User: How does this 64-residue minibinder sit on its target, a phage DNA packaging protein from Lactobacillaceae?

Target: MADETDELLDDLKLSLRIDGDDDDSLLNRLLSAARSNIVGKVGNNITGFYDHNDEFNWAVMLLASHWYINRSATDDVERYETPIALEDLTLSLKELYLVAERGVDDGQTDSGISI

Starting design: MSSLIKKILFKMLLSFISLMESFAKSGSGEEVEEEYENHAKIFEKYVKRMIEREKEAEEKKKSQ

Structure prediction before any mutation:
């Protein structure tokens, strides 16, 4: 939602020690890309699953900050790899998502294998 | 209460620790300390809200 987007921008700026608003357009694009990346890995068939989802928002902020740091840094291994801890968190979010999906809607699976 | 929510909380903690380890290896001085403080504030906010929402959900189940 818009209020959560504004909070995430503020958190990302604090994490990156950015003062002022000159980079807001770039930071919002990174946040949007990070959301899409994680949603694509977790799932997008439950309305409201990501609303007020603190574990999702934490993961989004970390991924966006990772990309910002590596976008401006020299090429190294960290630029090309998502941190293992972030991938573990994303997998745990997917586990939560799959449990919720089975409890809400039996008729749709993203894997192509259903119950 | 949920074992899955506890697992997620643990993974959030591990991701925070991993980030702090990265700063400790690369940094020294005042900038590293400030980054720890900023991330600790953010992390605490998200974890506290997640725990509070879990407690509220548990209370609603008891009142069903």
């Amino acid at each position: 939602m818009a209020d959560e987007t504004d909070e995430l921008l503020d958190d990302l700026k604090l994490s990156l020690r950015i003062d002022g608003d000159d980079d807001d357009s770039l930071l919002n694009r990174l946040l949007s890309a990070a959301r899409s990346n994680i949603v694509g890995k977790v799932g997008n068939n439950i309305t409201g699953f990501y609303d007020h989802n603190d574990e999702f928002n934490w993961a989004v902020m970390l991924l966006a900050s990772h990309w910002y740091i590596n976008r401006s840094a020299t090429d190294d291994v960290e630029r090309y790899e998502t941190p293992i801890a972030l991938e573990d968190l994303t997998l745990s979010l997917k586990e939560l998502y799959l449990v919720a999906e089975r409890g809400v809607d039996d008729g749709q699976t993203d894997s192509g294998i259903s119950i | 209460m949920s074992s899955l929510i506890k697992k997620i909380l643990f993974k959030m903690l591990l991701s925070f620790i991993s980030l702090m380890e990265s700063f400790a290896k690369s940094g020294s001085g005042e900038e590293v300390e400030e980054e720890y403080e900023n991330h600790a504030k953010i992390f605490e906010k998200y974890v506290k809200r997640m725990i509070e929402r879990e407690k509220e959900a548990e209370e609603k189940k008891k009142s069903q």

Reply: Two binder helices surround target Trp58 with Met12, Ser15, Phe16, Ile42, Phe43 and Tyr46. The second also pairs Lys45, Arg49 and Arg53 with an acidic patch formed by target Glu7, Asp11 and Asp54. All structures and outcomes here are computed predictions, not measurements. Each mutant is built on and compared with the best binder so far, the working design.

User: What happens with tyrosine 46 to methionine and arginine 53 to lysine?

Reply: Tyr46 hydrogen-bonds to target Asp11 and touches Asp54, Asn57 and Trp58, while Arg53 engages target His52 and Asp54. The mutant comes out level in the prediction and is not kept. Met46 loses Asp11 and Lys53 loses the Asp54 salt bridge, suggesting that neither link is essential.

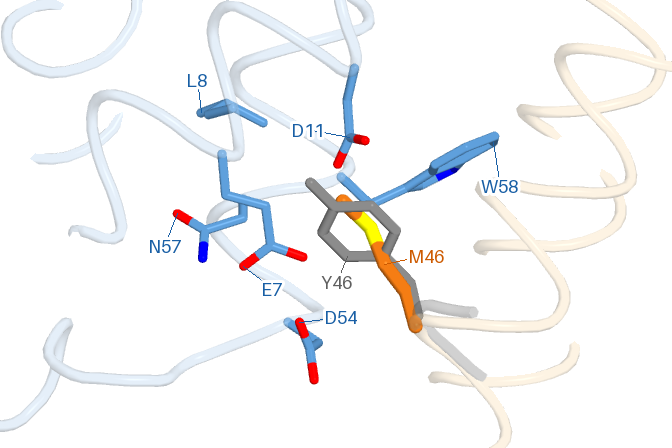
Tyrosine 46 to methionine, with the old side chain gray, the new one orange, and target residues including Asp11 and Trp58 blue. Dashes in these pictures mark polar contacts in a single prediction; a bond that most other predictions lack is treated as absent in the text.

User: And leucine 4 to isoleucine with glutamate 31 to arginine?

Reply: Leu4 rests against target Glu95, Leu96 and Val99, and Glu31 grazes target Arg17. Predicted binding is about the same, so the starting design stays. Ile4 keeps those neighbors. Arg31 puts like charges together, perhaps tolerably because the contact is peripheral.

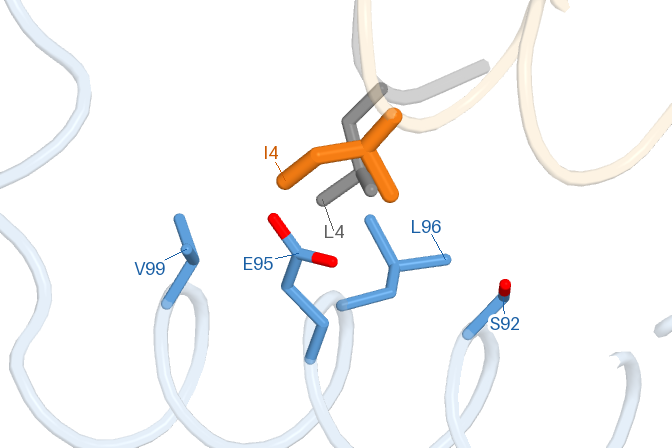
Leucine 4 to isoleucine beside target Glu95, Leu96 and Val99.

User: What about leucine 4 to asparagine and serine 15 to lysine?

Reply: Leu4 covers the patch around target Leu96, while binder Ser15 hydrogen-bonds to target Trp58 and touches Ala85. This mutant comes out far behind in the prediction, with no reliable placement on the target. Lysine may be too large for the space, though the two mutations cannot be separated.

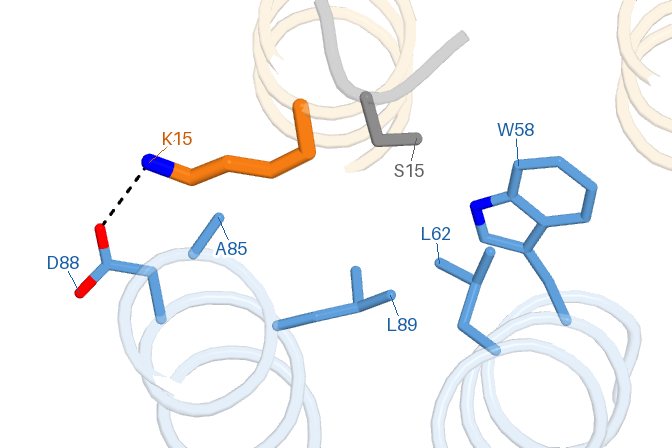
Serine 15 to lysine near target Trp58, Ala85 and Leu89.

User: How about glutamate 35 to glutamine and lysine 45 to tyrosine?

Reply: Both old residues form salt bridges, Glu35 with target Arg17 and Lys45 with target Glu7 and Asp11. The predicted effect is negative. Gln35 still touches Arg17, but Tyr45 finds no lasting partner. Lost charge pairing is the likely cost.

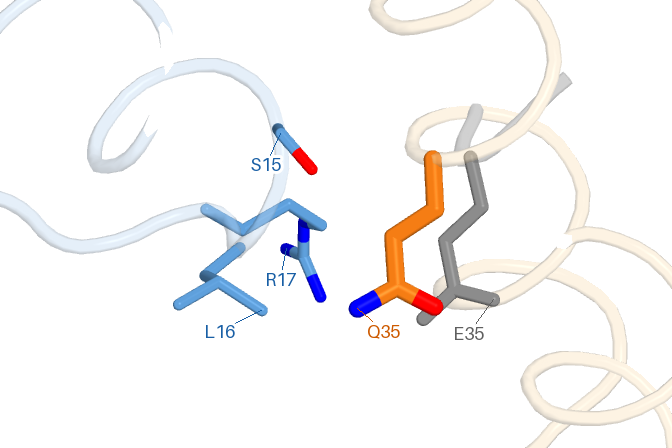
Glutamate 35 to glutamine beside target Leu16 and Arg17.

User: What comes of glutamate 35 to tyrosine, isoleucine 42 to leucine and tyrosine 46 to tryptophan?

Reply: Glu35 pairs with target Arg17, and Ile42 and Tyr46 both reach target Asp11 and Trp58. The mutant is less likely to bind, by the model. Tyr35 touches target Leu16 and Arg17 without a salt bridge, Leu42 trades Trp58 for target Met61, and Trp46 adds target Glu7 and Leu8. The reshaped core may fit less well despite its wider reach.

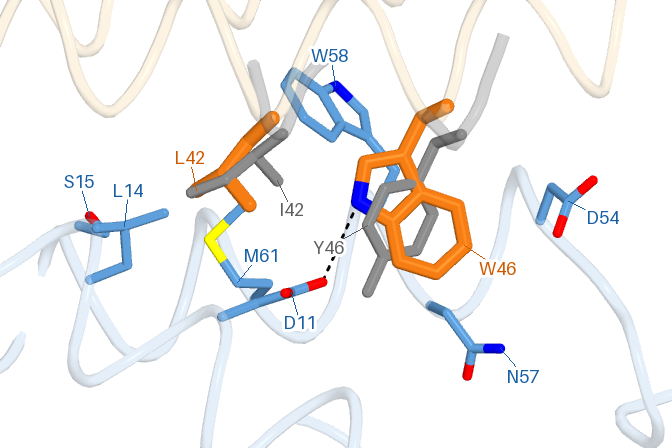
Tyrosine 46 to tryptophan and isoleucine 42 to leucine near target Asp11, Trp58 and Met61.

User: And lysine 7 to histidine, lysine 45 to alanine and tyrosine 46 to asparagine?

Reply: Lys7 pairs with target Glu95, Lys45 pairs with target Glu7 and Asp11, and Tyr46 leans on target Trp58. The combination is predicted to diminish binding sharply, and no dependable bound arrangement emerges. Removing salt bridges and nonpolar bulk together probably leaves too little support.

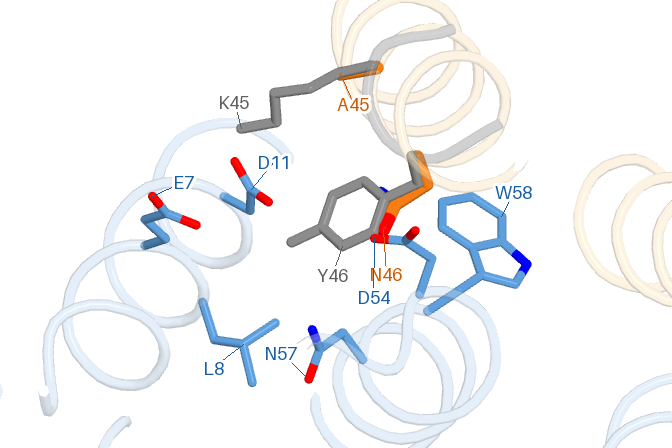
Tyrosine 46 to asparagine and lysine 45 to alanine near target Glu7, Asp11 and Trp58.

User: What about serine 15 to alanine and glutamate 35 to methionine?

Reply: Binder Ser15 hydrogen-bonds to target Trp58, and Glu35 pairs with target Arg17. The mutant comes out ahead in the prediction and becomes the working design. Ala15 nestles against target Ala85 and Leu86, Met35 lies along target Leu16 and Arg17, and the backbone of binder Met12 now hydrogen-bonds to Trp58. Nonpolar packing may outweigh the lost polar links, though neither mutation can be credited alone.

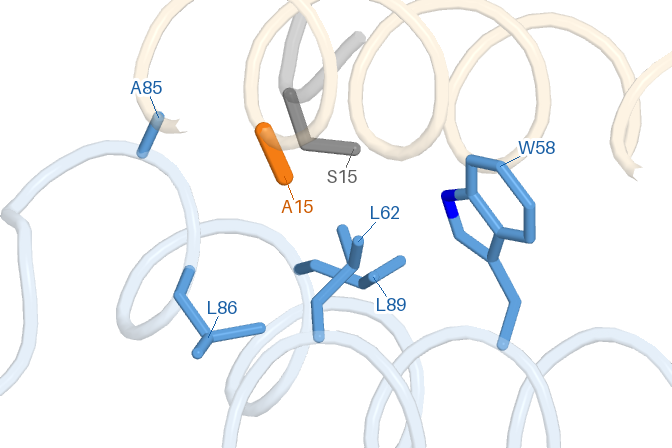
Serine 15 to alanine among target Trp58, Ala85 and Leu86.

User: How do lysine 11 to alanine and phenylalanine 23 to tyrosine fare?

Reply: Lys11 forms a salt bridge with target Asp88 and touches Leu89, while Phe23 meets target Ile69. The predicted effect is negative. Ala11 keeps only Leu89, and Tyr23 adds a hydrogen bond to the backbone of target His66, which plausibly fails to repay the lost salt bridge.

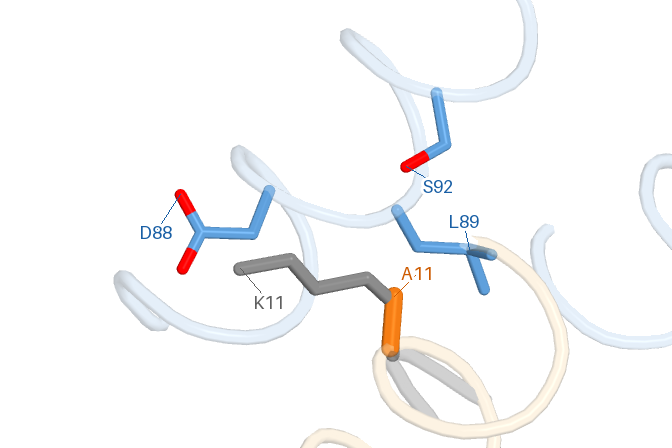
Lysine 11 to alanine beside target Asp88, Leu89 and Ser92.

User: And leucine 14 to lysine, glutamate 34 to asparagine and lysine 45 to tyrosine?

Reply: Binder Leu14 skims target Ala85, Glu34 pairs with target Arg17, and Lys45 bridges target Glu7 and Asp11. The mutant comes out behind in the prediction. Lys14 stays marginal, Asn34 still touches Arg17, and Tyr45 hydrogen-bonds to Glu7. These neutral contacts seem poor substitutes for the salt bridges.

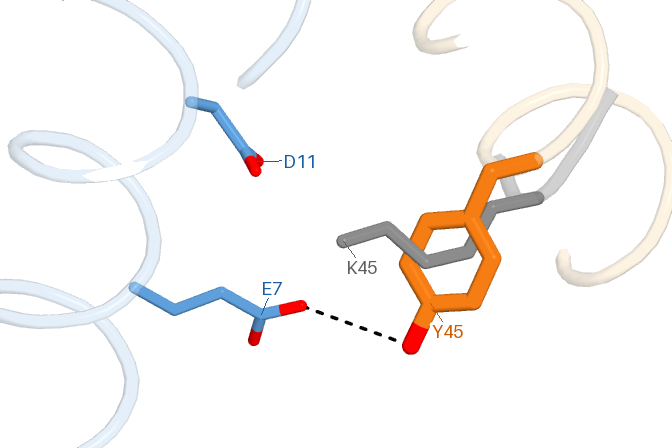
Lysine 45 to tyrosine near target Glu7 and Asp11.

User: What follows from methionine 35 to leucine, phenylalanine 43 to isoleucine and arginine 53 to serine?

Reply: Met35 touches target Leu16 and Arg17, Phe43 meets target Trp58, and Arg53 engages target His52 and Asp54. By the model, this mutant is less likely to bind. Leu35 loses Arg17, Ile43 retains Trp58, and Ser53 makes no persistent contact. The shorter side chains probably lack the reach.

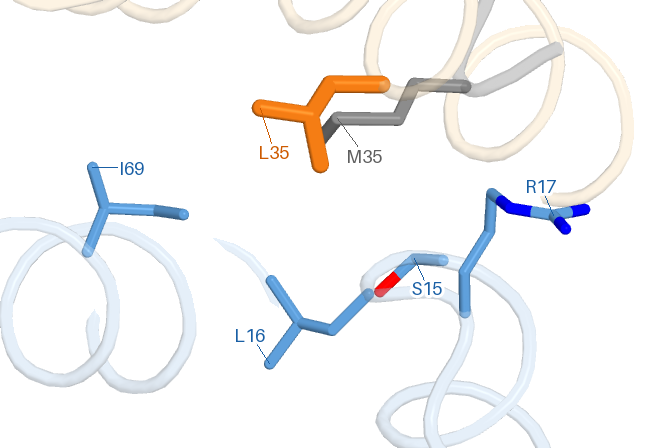
Methionine 35 to leucine beside target Leu16 and Arg17.

User: What about leucine 19 to glutamine, glutamate 31 to aspartate and arginine 53 to proline?

Reply: Leu19 sits against target Leu62, His66 and Ile69, Glu31 now pairs with target Arg17, and Arg53 holds target His52 and Asp54. These mutations are predicted to diminish binding. Gln19 keeps Leu62 and hydrogen-bonds to target Ser65, Asp31 preserves its salt bridge, and Pro53 disengages. Lost contacts could be responsible, as could proline's tendency to disrupt helices.

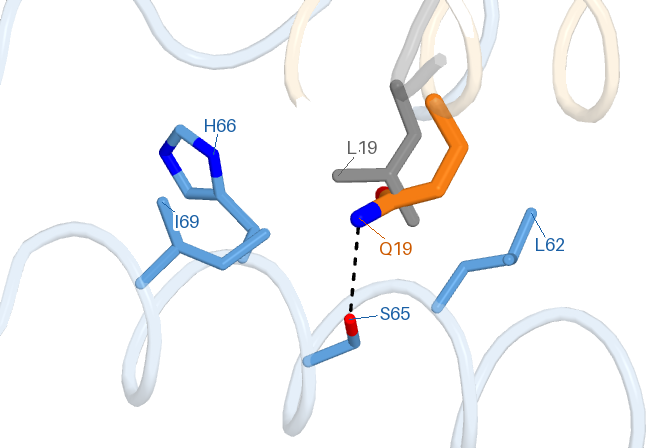
Leucine 19 to glutamine among target Leu62, Ser65, His66 and Ile69.

User: And lysine 45 to histidine with arginine 49 to lysine?

Reply: Lys45 bridges target Glu7 and Asp11, and Arg49 bridges target Glu7 and Asp54. The prediction puts this mutant behind. His45 has no stable partner, and Lys49 reaches only Asp54. Histidine is short and mostly neutral, which probably suits this acidic patch poorly.

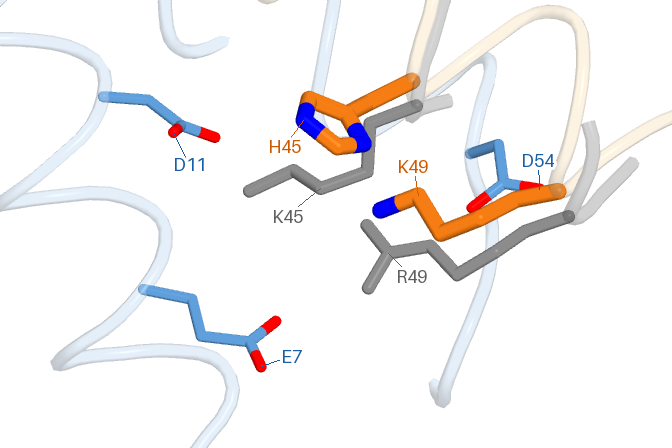
Arginine 49 to lysine and lysine 45 to histidine near target Glu7, Asp11 and Asp54.

User: How about methionine 12 to lysine and alanine 15 to glutamate?

Reply: Met12 contacts target Glu55, Trp58 and Leu89, and Ala15 touches target Ala85 and Leu86. The predicted effect is strongly negative. The model cannot place the binder with confidence, but burying charges against this largely nonpolar surface is a likely cause.

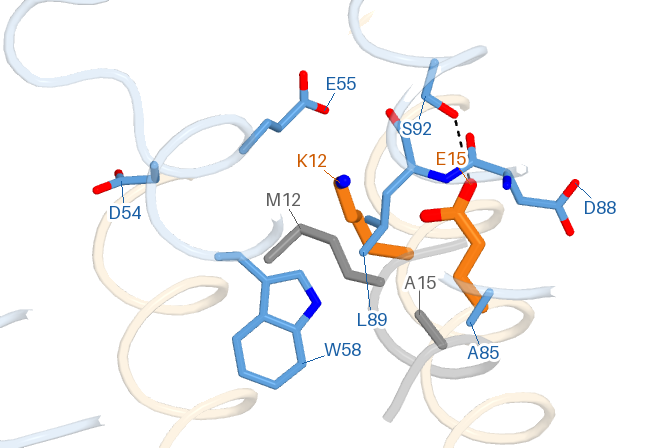
Alanine 15 to glutamate and methionine 12 to lysine near target Trp58, Ala85 and Leu89.

User: What happens with phenylalanine 16 to leucine, serine 18 to glutamate and tyrosine 46 to methionine?

Reply: Phe16 and Tyr46 flank target Trp58, Tyr46 also bonds to target Asp11, and Ser18 only brushes target Pro83 and Ala85. The trio is predicted to boost binding and is carried forward. Binder Leu16 and Met46 keep Trp58 covered, while Glu18 hydrogen-bonds to the backbone of target Ile84, Ala85 and Leu86. These begin a helix, where free backbone NH groups welcome a negative charge. Since Met46 appears earlier in a level mutant, Glu18 is a plausible contributor, though it is not isolated.

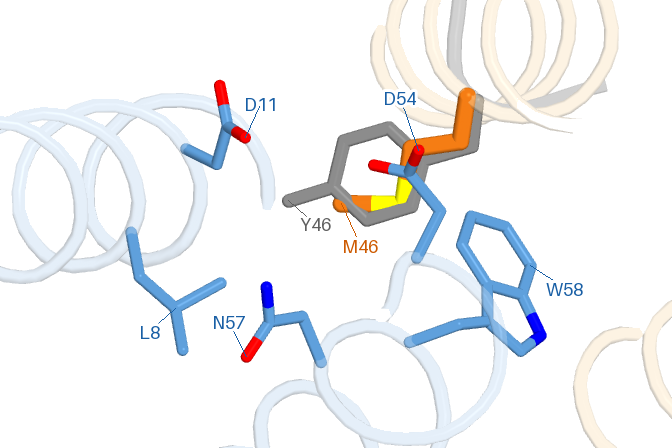
Tyrosine 46 to methionine beside target Asp11, Asp54 and Trp58.

User: And lysine 45 to tryptophan with lysine 61 to glutamate?

Reply: Lys45 pairs with target Glu7 and Asp11, whereas Lys61 has no regular partner on the target. The mutant is less likely to bind, by the model. Neither new residue holds a contact, and binder Arg49 loses Glu7, again pointing to lost charge pairing.

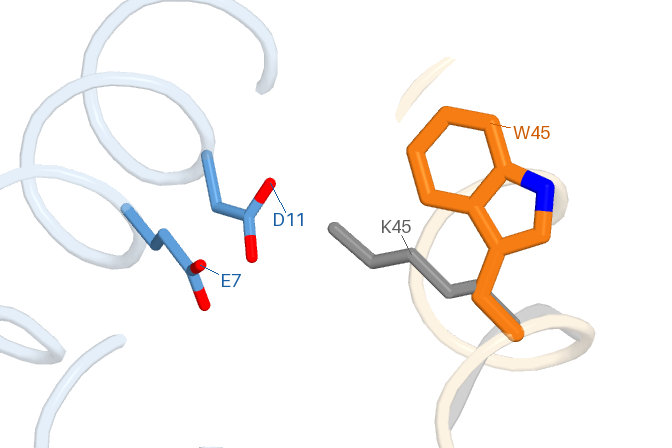
Lysine 45 to tryptophan near target Glu7 and Asp11.

User: What about isoleucine 8 to lysine and glutamate 18 to aspartate?

Reply: Ile8 touches target Glu55, Ser92 and Leu96, and Glu18 caps the target helix at Ile84 through Leu86. The prediction is essentially unchanged, so the working design stays. Lys8 keeps Glu55 and Leu96, and Asp18 still bonds to Ile84 and Ala85, perhaps preserving enough of the cap.

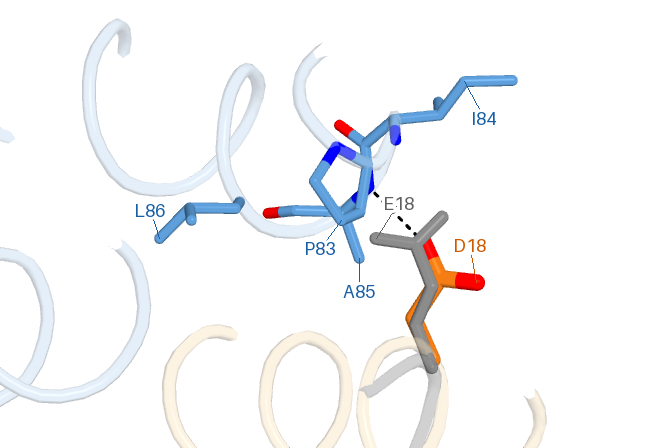
Glutamate 18 to aspartate beside target Ile84, Ala85 and Leu86.

User: How do isoleucine 5 to leucine and serine 22 to valine fare?

Reply: Ile5 grazes target Glu55 and Leu96, and Ser22 has no consistent contact. The predicted effect is positive, and both mutations join the working design. Val22 reaches target Ile69, while Leu5 sits free of the target and binder Leu4 and Lys7 release target Glu95. The added nonpolar contact may explain the gain, though Leu5 could also contribute.

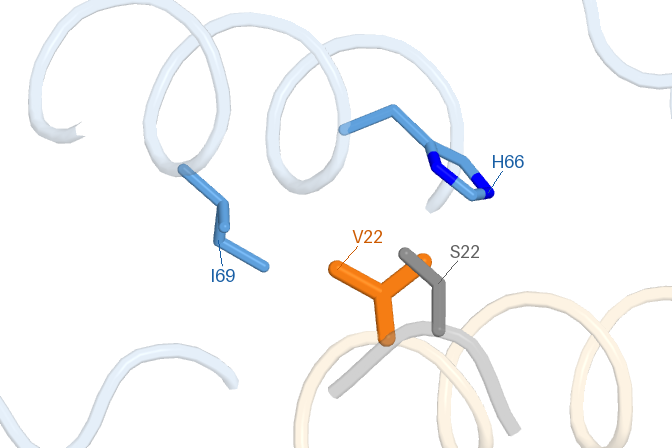
Serine 22 to valine near target His66 and Ile69.

User: And glutamate 18 to aspartate with phenylalanine 43 to methionine?

Reply: Glu18 bonds to the backbone of target Ile84, Ala85 and Leu86, and Phe43 rests on target Trp58. This mutant comes out behind in the prediction. Met43 still touches Trp58, but Asp18 hydrogen-bonds only to Ala85. Because aspartate is tolerated earlier, the cost may lie in this less complete cap, the lost aromatic ring, or both.

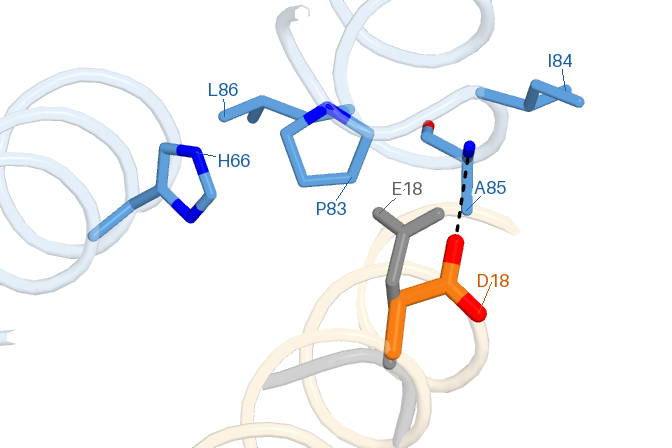
Glutamate 18 to aspartate near target Pro83, Ile84, Ala85 and Leu86.

User: Which design is best overall, and what does this target want from a binder?

Reply: The best in the predictions is: MSSLLKKILFKMLLALIELMEVFAKSGSGEEVEEMYENHAKIFEKMVKRMIEREKEAEEKKKSQ

It carries Leu5, Ala15, Leu16, Glu18, Val22, Met35 and Met46, and comes out far ahead of the starting design, with a confidently modelled interface.

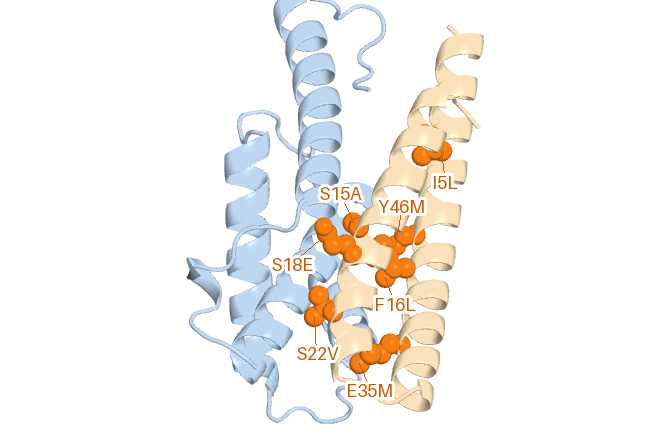
The whole final complex, with the target pale blue, the binder pale orange, and side chains that differ from the start as orange spheres.

The predictions favor a nonpolar core around target Trp58, made of binder Met12, Leu16, Ile42, Phe43 and Met46, with a small residue at 15. Binder Leu19, Val22 and Phe23 extend that surface toward target His66 and Ile69, and Met35 lies along target Arg17.

Around the core, they favor well-placed charges: Glu18 at the helix starting with target Ile84, Lys11 at target Asp88, Glu31 and Glu34 at target Arg17, and Lys45 and Arg49 at the acidic patch. Binder positions 4 and 8 appear to allow some variation. Judging from combined mutations, the predictions argue against charges at 12 and 15, uncharged replacements for Lys45, small polar residues in the core, and serine or proline at 53.